Researcher: Which surface of the target, a glyoxalase from Lactobacillales, does this 71-residue minibinder cover?

Target: MKKTEIAIFLTLNGKANEAIEFYQTLFNGDLLFKITNKEFKERMNPTIEIPKEEEAFISHSILMIGNLQLQIADNPVYPSMTFVEGTTMSFSVLTKNIGEAQTLYEDIVAYKDTVILQEPTTNEFADFYAIVKDPYGVIIQLTNEREADPSKKGNQ

Starting binder: NEWSKYQFALRLMSNAVRRFFRSGRYDEEVADQLLNRFAQQMRKRGFTEEEIERFVDLLIDVFEKLLELLQ

Modeller: Its first and third helices cover target strands bearing Leu32, Phe33, His60 and Gln71, a helix bearing Phe40, Arg43 and Met44, and nearby loops. Every structure and binding outcome here is computed, not measured. Each mutant is compared with the parent sequence, the best design so far.

Researcher: In helix 1, binder Ser14 hydrogen-bonds to target His60 and touches Gln71. What does Ser14→His do to binding?

Modeller: It impairs predicted binding, so serine stays. Histidine meets target Ile62 and hydrogen-bonds to Gln71, but loses the His60 bond. Binder Trp3 and Arg11 also lose contacts, suggesting the ring displaces the helix.

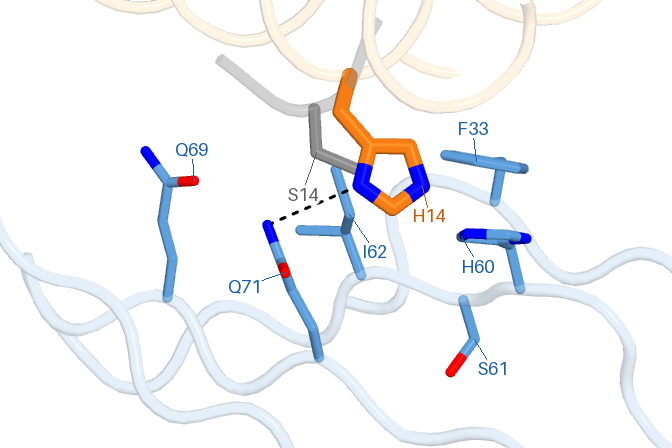
Ser14→His near target His60, Ile62 and Gln71, with the old side chain gray, the new orange and target residues blue. Only one of the repeated predictions is pictured each time, with dashes for its possible hydrogen bonds; the discussion ignores those that don't recur across predictions.

Researcher: In helix 3, binder Arg54 touches target Met44 and hydrogen-bonds to its backbone. Does Arg54→Lys raise, lower or preserve binding?

Modeller: It raises predicted binding and is kept. Lysine touches Met44 without the bond, while binder Arg18 gains one to target Gln69. The local contacts don't explain the improvement.

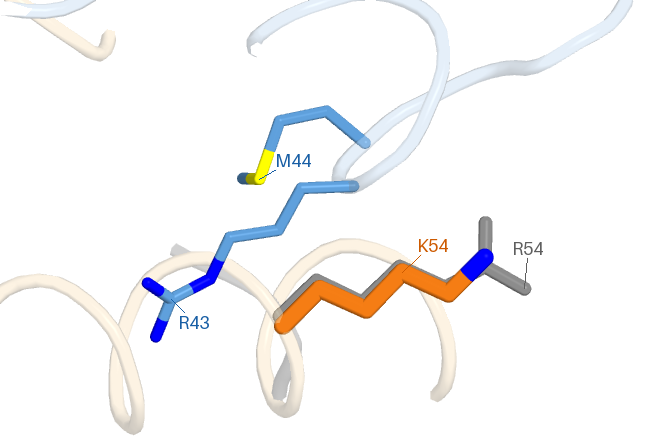
Arg54→Lys beside target Arg43 and Met44.

Researcher: Binder Leu10 rests against target Phe33, Phe40 and His60, and binder Leu69 against target Asp30 and Leu32. Good or bad for binding: Leu10→Val + Leu69→Ala?

Modeller: Bad, by prediction, so both are dropped. Valine misses Phe40, and alanine makes no lasting contact. Either shortening could cost hydrophobic burial.

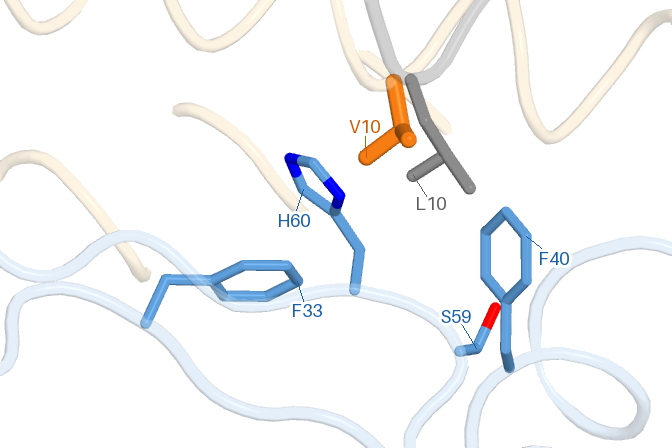
Leu10→Val among target Phe33, Phe40 and His60.

Researcher: Binder Phe55 touches target Met44 and shares target Phe40 with binder Leu10. Does the Leu10→Phe + Phe55→Trp mutant bind less or more avidly than the parent sequence?

Modeller: More avidly, as modelled, and both carry forward. Phe10 retains leucine's contacts and adds target Ile35 and Ser59, while Trp55 keeps the same partners. Larger aromatics probably fill this hydrophobic patch better, though neither earns the credit alone.

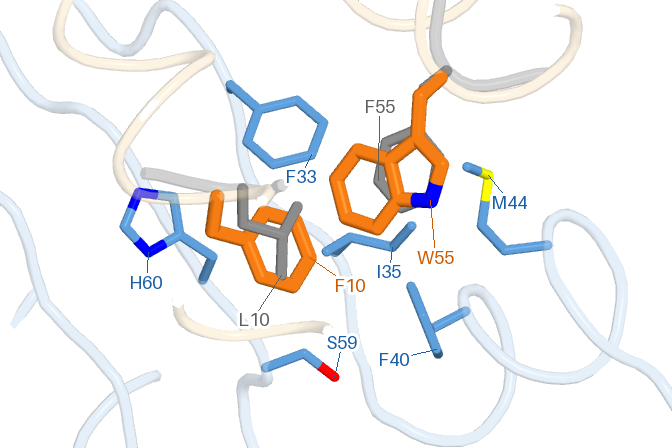
Leu10→Phe + Phe55→Trp against target Phe33, Ile35, Phe40 and Met44.

Researcher: Binder Met13 leans on target Phe33. Would one anticipate weaker binding from Met13→Leu?

Modeller: No, comparable binding is expected, and methionine stays. Leucine leaves Phe33 and only grazes target Ile62, so the original contact seems dispensable.

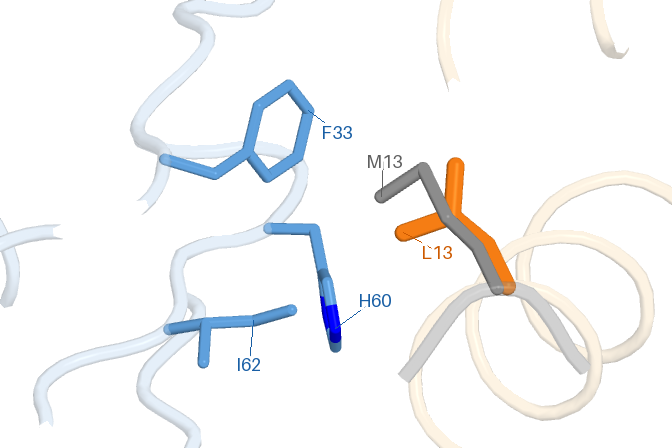
Met13→Leu near target Phe33, His60 and Ile62.

Researcher: Binder Asp57 just brushes target Arg43. Would Asp57→Gln make the binder better?

Modeller: Probably not; the prediction looks unchanged, so aspartate remains. Glutamine's contact is equally marginal, suggesting charge matters little here.

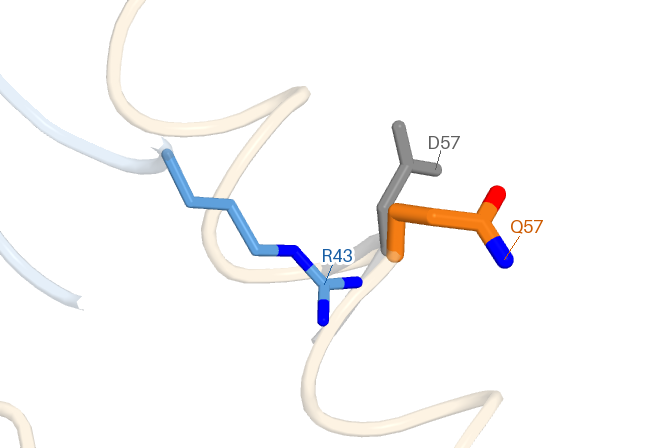
Asp57→Gln beside target Arg43.

Researcher: Binder Phe10 sits in the target's Phe33, Ile35 and Phe40 patch, and binder Met13 also touches Phe33. Explain what Phe10→Arg + Met13→Asn does.

Modeller: It greatly impairs predicted binding and is discarded. Arginine leaves that patch, touching target Phe9 and His60 and hydrogen-bonding to the Ser59 and Asn75 backbones. Asparagine bonds to His60. These polar links apparently cannot replace hydrophobic packing.

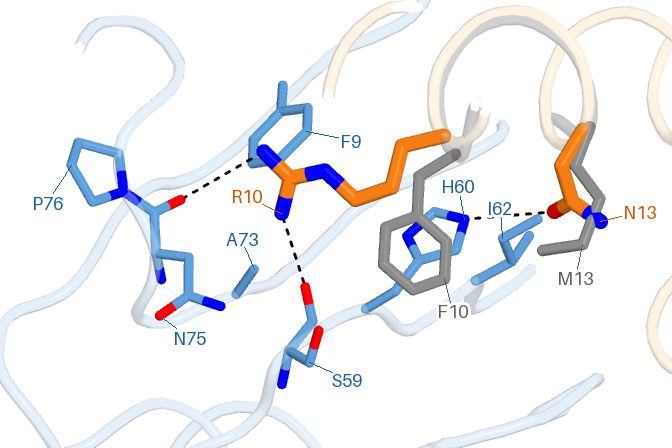
Phe10→Arg + Met13→Asn near target Phe9, Ser59, His60 and Asn75.

Researcher: Binder Lys54 touches target Met44, and binder Leu69 target Asp30 and Leu32. Indicate whether Lys54→Ile + Leu69→Arg raises, lowers or preserves binding.

Modeller: It lowers computed binding, so the parent sequence stands. Isoleucine keeps Met44, while arginine forms a salt bridge with Asp30 but leaves Leu32. That may be a poor trade, or isoleucine may be responsible.

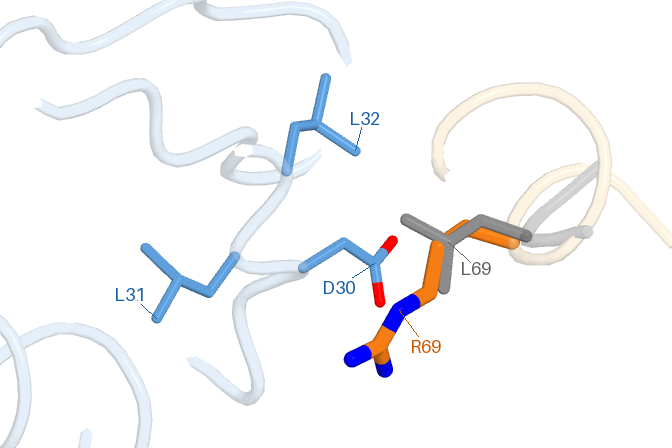
Leu69→Arg beside target Asp30, Leu31 and Leu32.

Researcher: Binder Tyr6 touches target Phe40 and Ile48 and hydrogen-bonds to Asn45. Binder Arg18 pairs with the charge of target Glu5 and bonds to Gln69. Is Tyr6→Phe + Arg18→Tyr good or bad?

Modeller: Bad for predicted binding, and neither is kept. Phe6 still packs but lacks the hydroxyl that bonds to Asn45. Tyr18 touches target Met64 and Gln69, with a hydrogen bond to Glu5 replacing the salt bridge. The missing hydroxyl or the bulky new ring could be the cause.

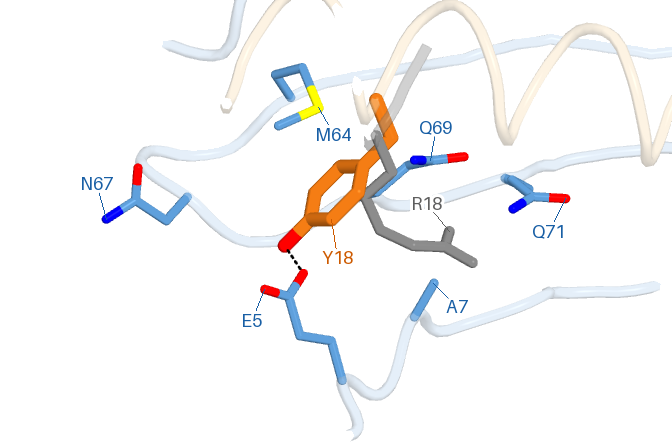
Arg18→Tyr near target Glu5, Met64 and Gln69.

Researcher: Binder Arg11 skims target Phe9 and Gln71, while binder Asn15 has no consistent partner. Does Arg11→Gln + Asn15→Ser bind less or more avidly?

Modeller: More avidly, by prediction, and both join the parent sequence. Gln11 hydrogen-bonds to target Gln71, and binder Ser14's backbone to target Gln69. Ser15 stays unengaged. The new bonds plausibly help, but the two mutations aren't separated.

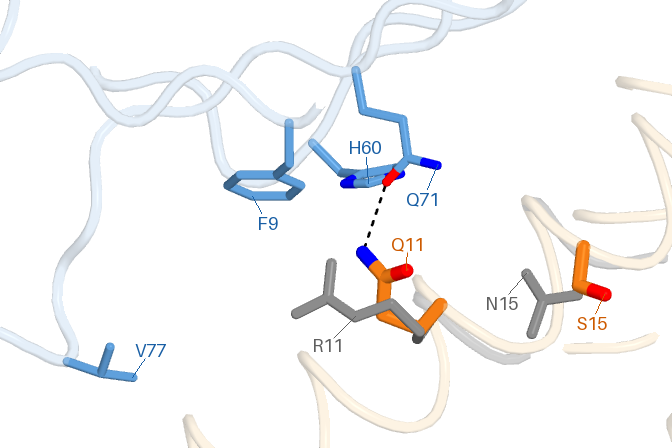
Arg11→Gln + Asn15→Ser with target Phe9, Gln71 and Val77.

Researcher: Binder Arg18 engages target Glu5 and Gln69, and binder Phe21 lies against target Met64 and Asn67. Would one expect Arg18→Leu + Phe21→Tyr to bind less well?

Modeller: No, similar binding is expected, and the pair isn't adopted. Leu18 touches Met64, while Tyr21 contacts target Leu32 and Met64 and hydrogen-bonds to Asp30. These gains may offset lost contacts, including some on binder helix 3.

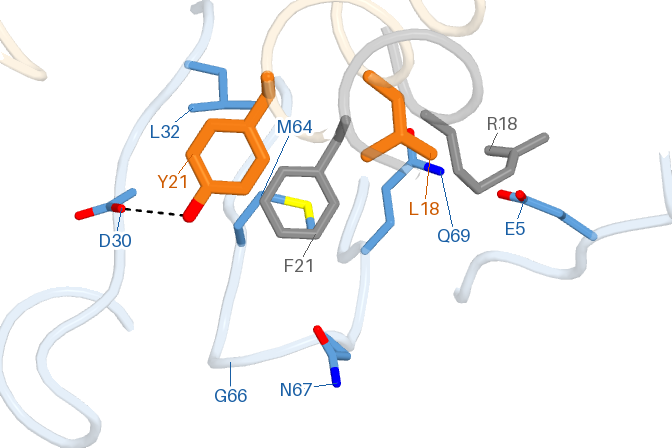
Arg18→Leu + Phe21→Tyr near target Glu5, Asp30, Leu32 and Met64.

Researcher: Binder Ser4 has no regular contact, and binder Arg19 only grazes target Lys2 and Glu5. Would Ser4→Lys + Arg19→Tyr improve the binder?

Modeller: Probably not; it looks far worse in the prediction and is dropped. Neither new residue holds the target. Binder Arg18 loses its Glu5 salt bridge and binder Phe21 leaves target Asn67, but the contacts don't clearly explain so large a decline.

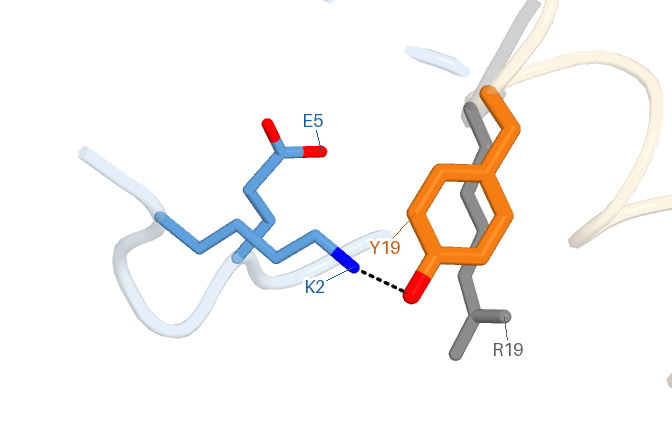
Arg19→Tyr with target Lys2 and Glu5.

Researcher: Binder Phe10 spans target Phe33, Ile35, Phe40, Ser59 and His60, and binder Arg22 forms a salt bridge with target Glu5. What does Phe10→Met + Arg22→His do?

Modeller: It leaves predicted binding about unchanged, so the parent sequence stays. Methionine retains Phe40 and His60, histidine brushes target Asn67, and binder Gln7 gains a bond to target Pro76's backbone. A long, flexible hydrophobic chain may substitute for the ring.

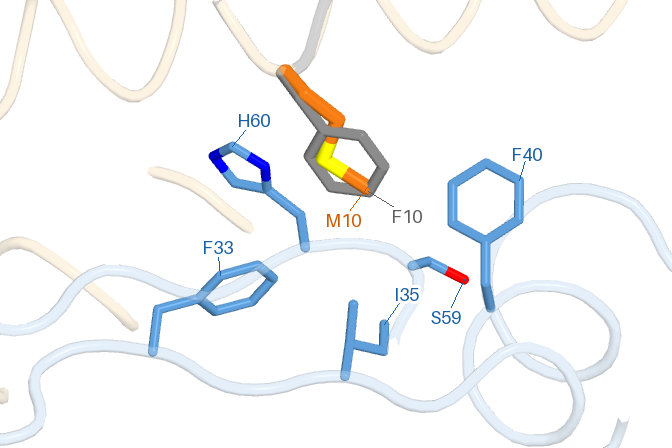
Phe10→Met among target Phe33, Phe40 and His60.

Researcher: In that same patch, does Phe10→Ile alone raise, lower or preserve binding?

Modeller: It lowers modelled binding, so phenylalanine remains. Isoleucine touches only target His60, which loses its bond to binder Ser14. Like valine, it branches near the backbone and probably lacks the reach for target Phe40.

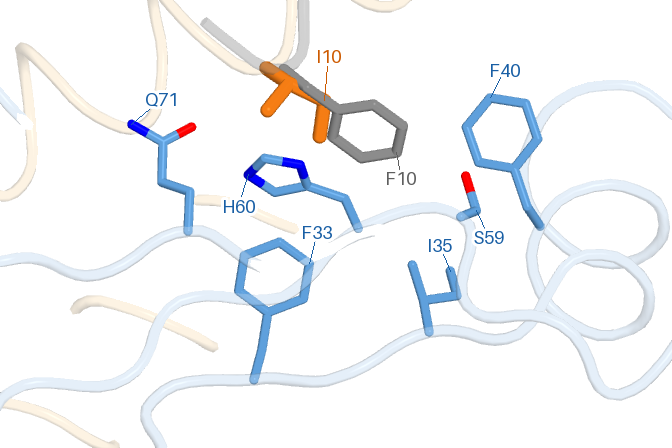
Phe10→Ile among target Phe33, Phe40 and His60.

Researcher: Binder Arg19 makes only glancing contact with target Lys2 and Glu5. Good or bad: Arg19→Leu?

Modeller: Very bad for predicted binding, so arginine stays. Leucine finds no stable partner, and binder Arg18 again loses its salt bridge. Arg19's charge may suit the surroundings of Glu5, but its sparse contacts don't account for the size of the effect.

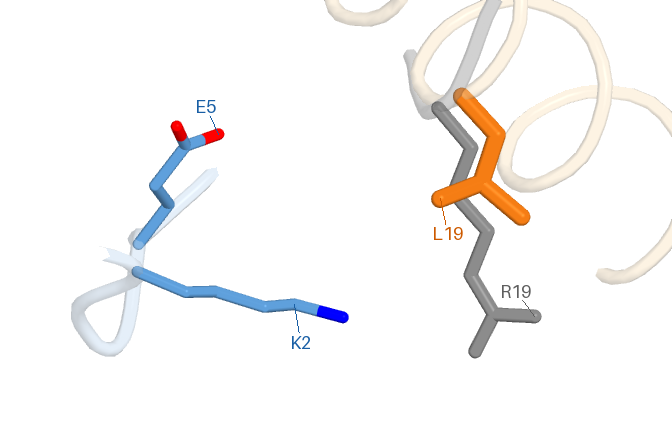
Arg19→Leu with target Lys2 and Glu5.

Researcher: Binder Glu2 hydrogen-bonds to target Asn45. Does the Glu2→Gln mutant bind less or more avidly?

Modeller: About equally, as computed, and it isn't kept. Glutamine loses the bond and merely skims target Ile48. A bond so near the binder's end probably contributes little.

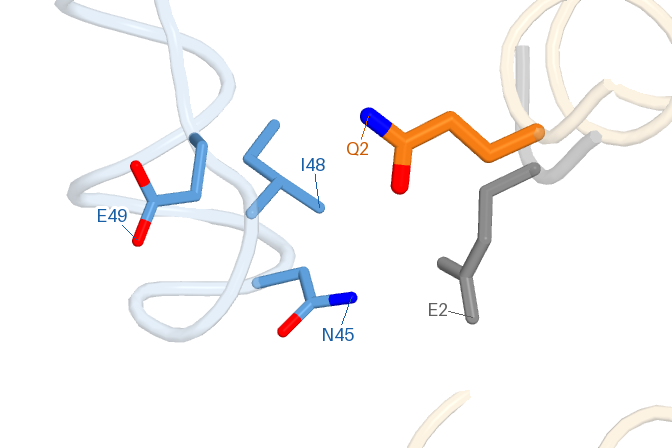
Glu2→Gln near target Asn45, Ile48 and Glu49.

Researcher: Binder Arg18 still has its salt bridge to target Glu5 and its hydrogen bond to Gln69. Would one anticipate weaker binding from Arg18→Leu alone?

Modeller: No, better binding is predicted, and it is kept. Leucine lies against both residues, binder Ser14 gains contact with target Ile62, and binder Arg19 hydrogen-bonds to target Lys3's backbone. A compact nonpolar chain may seat the helix better. Phe21→Tyr apparently cancels this benefit in the double mutant, and losing the salt bridge alone is unlikely to explain the Arg19 results.

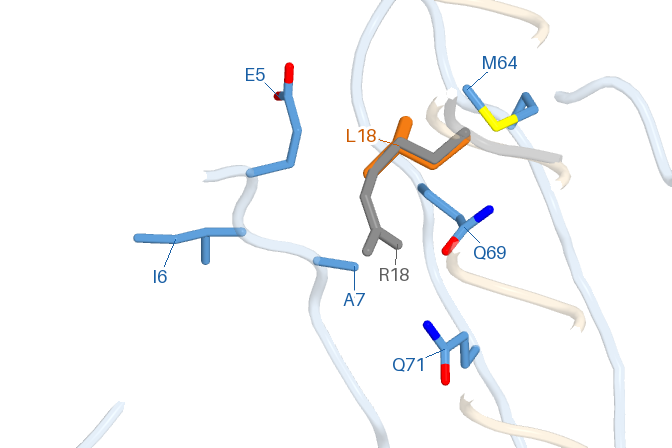
Arg18→Leu near target Glu5, Met64 and Gln69.

Researcher: Which design is best overall?

Modeller: The one carrying Leu10→Phe + Arg11→Gln + Asn15→Ser + Arg18→Leu + Arg54→Lys + Phe55→Trp. It is predicted to be far better than the start, with a confidently modelled interface.

Final binder: NEWSKYQFAFQLMSSAVLRFFRSGRYDEEVADQLLNRFAQQMRKRGFTEEEIEKWVDLLIDVFEKLLELLQ

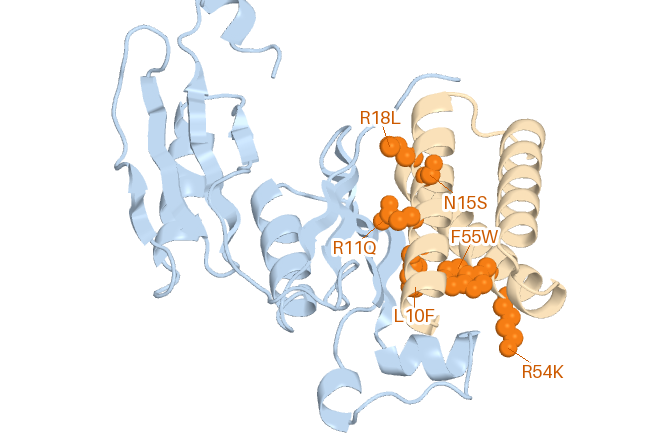
The final complex, with the target pale blue, the binder pale orange and side chains that differ from the start as orange spheres.

Researcher: What does this target want from a binder?

Modeller: The predictions favor a hydrophobic center over target Phe33, Phe40 and Met44, supplied by binder Phe10 and Trp55 alongside Trp3, Tyr6 and Leu58. Position 10 seems to need nonpolar reach, from phenylalanine or perhaps methionine. Over the target's His60 and Gln71, they favor small Ser14 and neutral Gln11 as hydrogen-bonding partners, the latter seen only together with Ser15. They also prefer leucine at binder position 18, arginine at 19 and lysine at 54, while 2, 13 and 57 tolerate conservative changes.

They disfavor isoleucine at 10, histidine at 14 and especially replacing Arg19, however slight its contacts look. Valine or arginine at 10, removing Tyr6's hydroxyl and replacing Leu69 also look risky, though that evidence comes only from double mutants.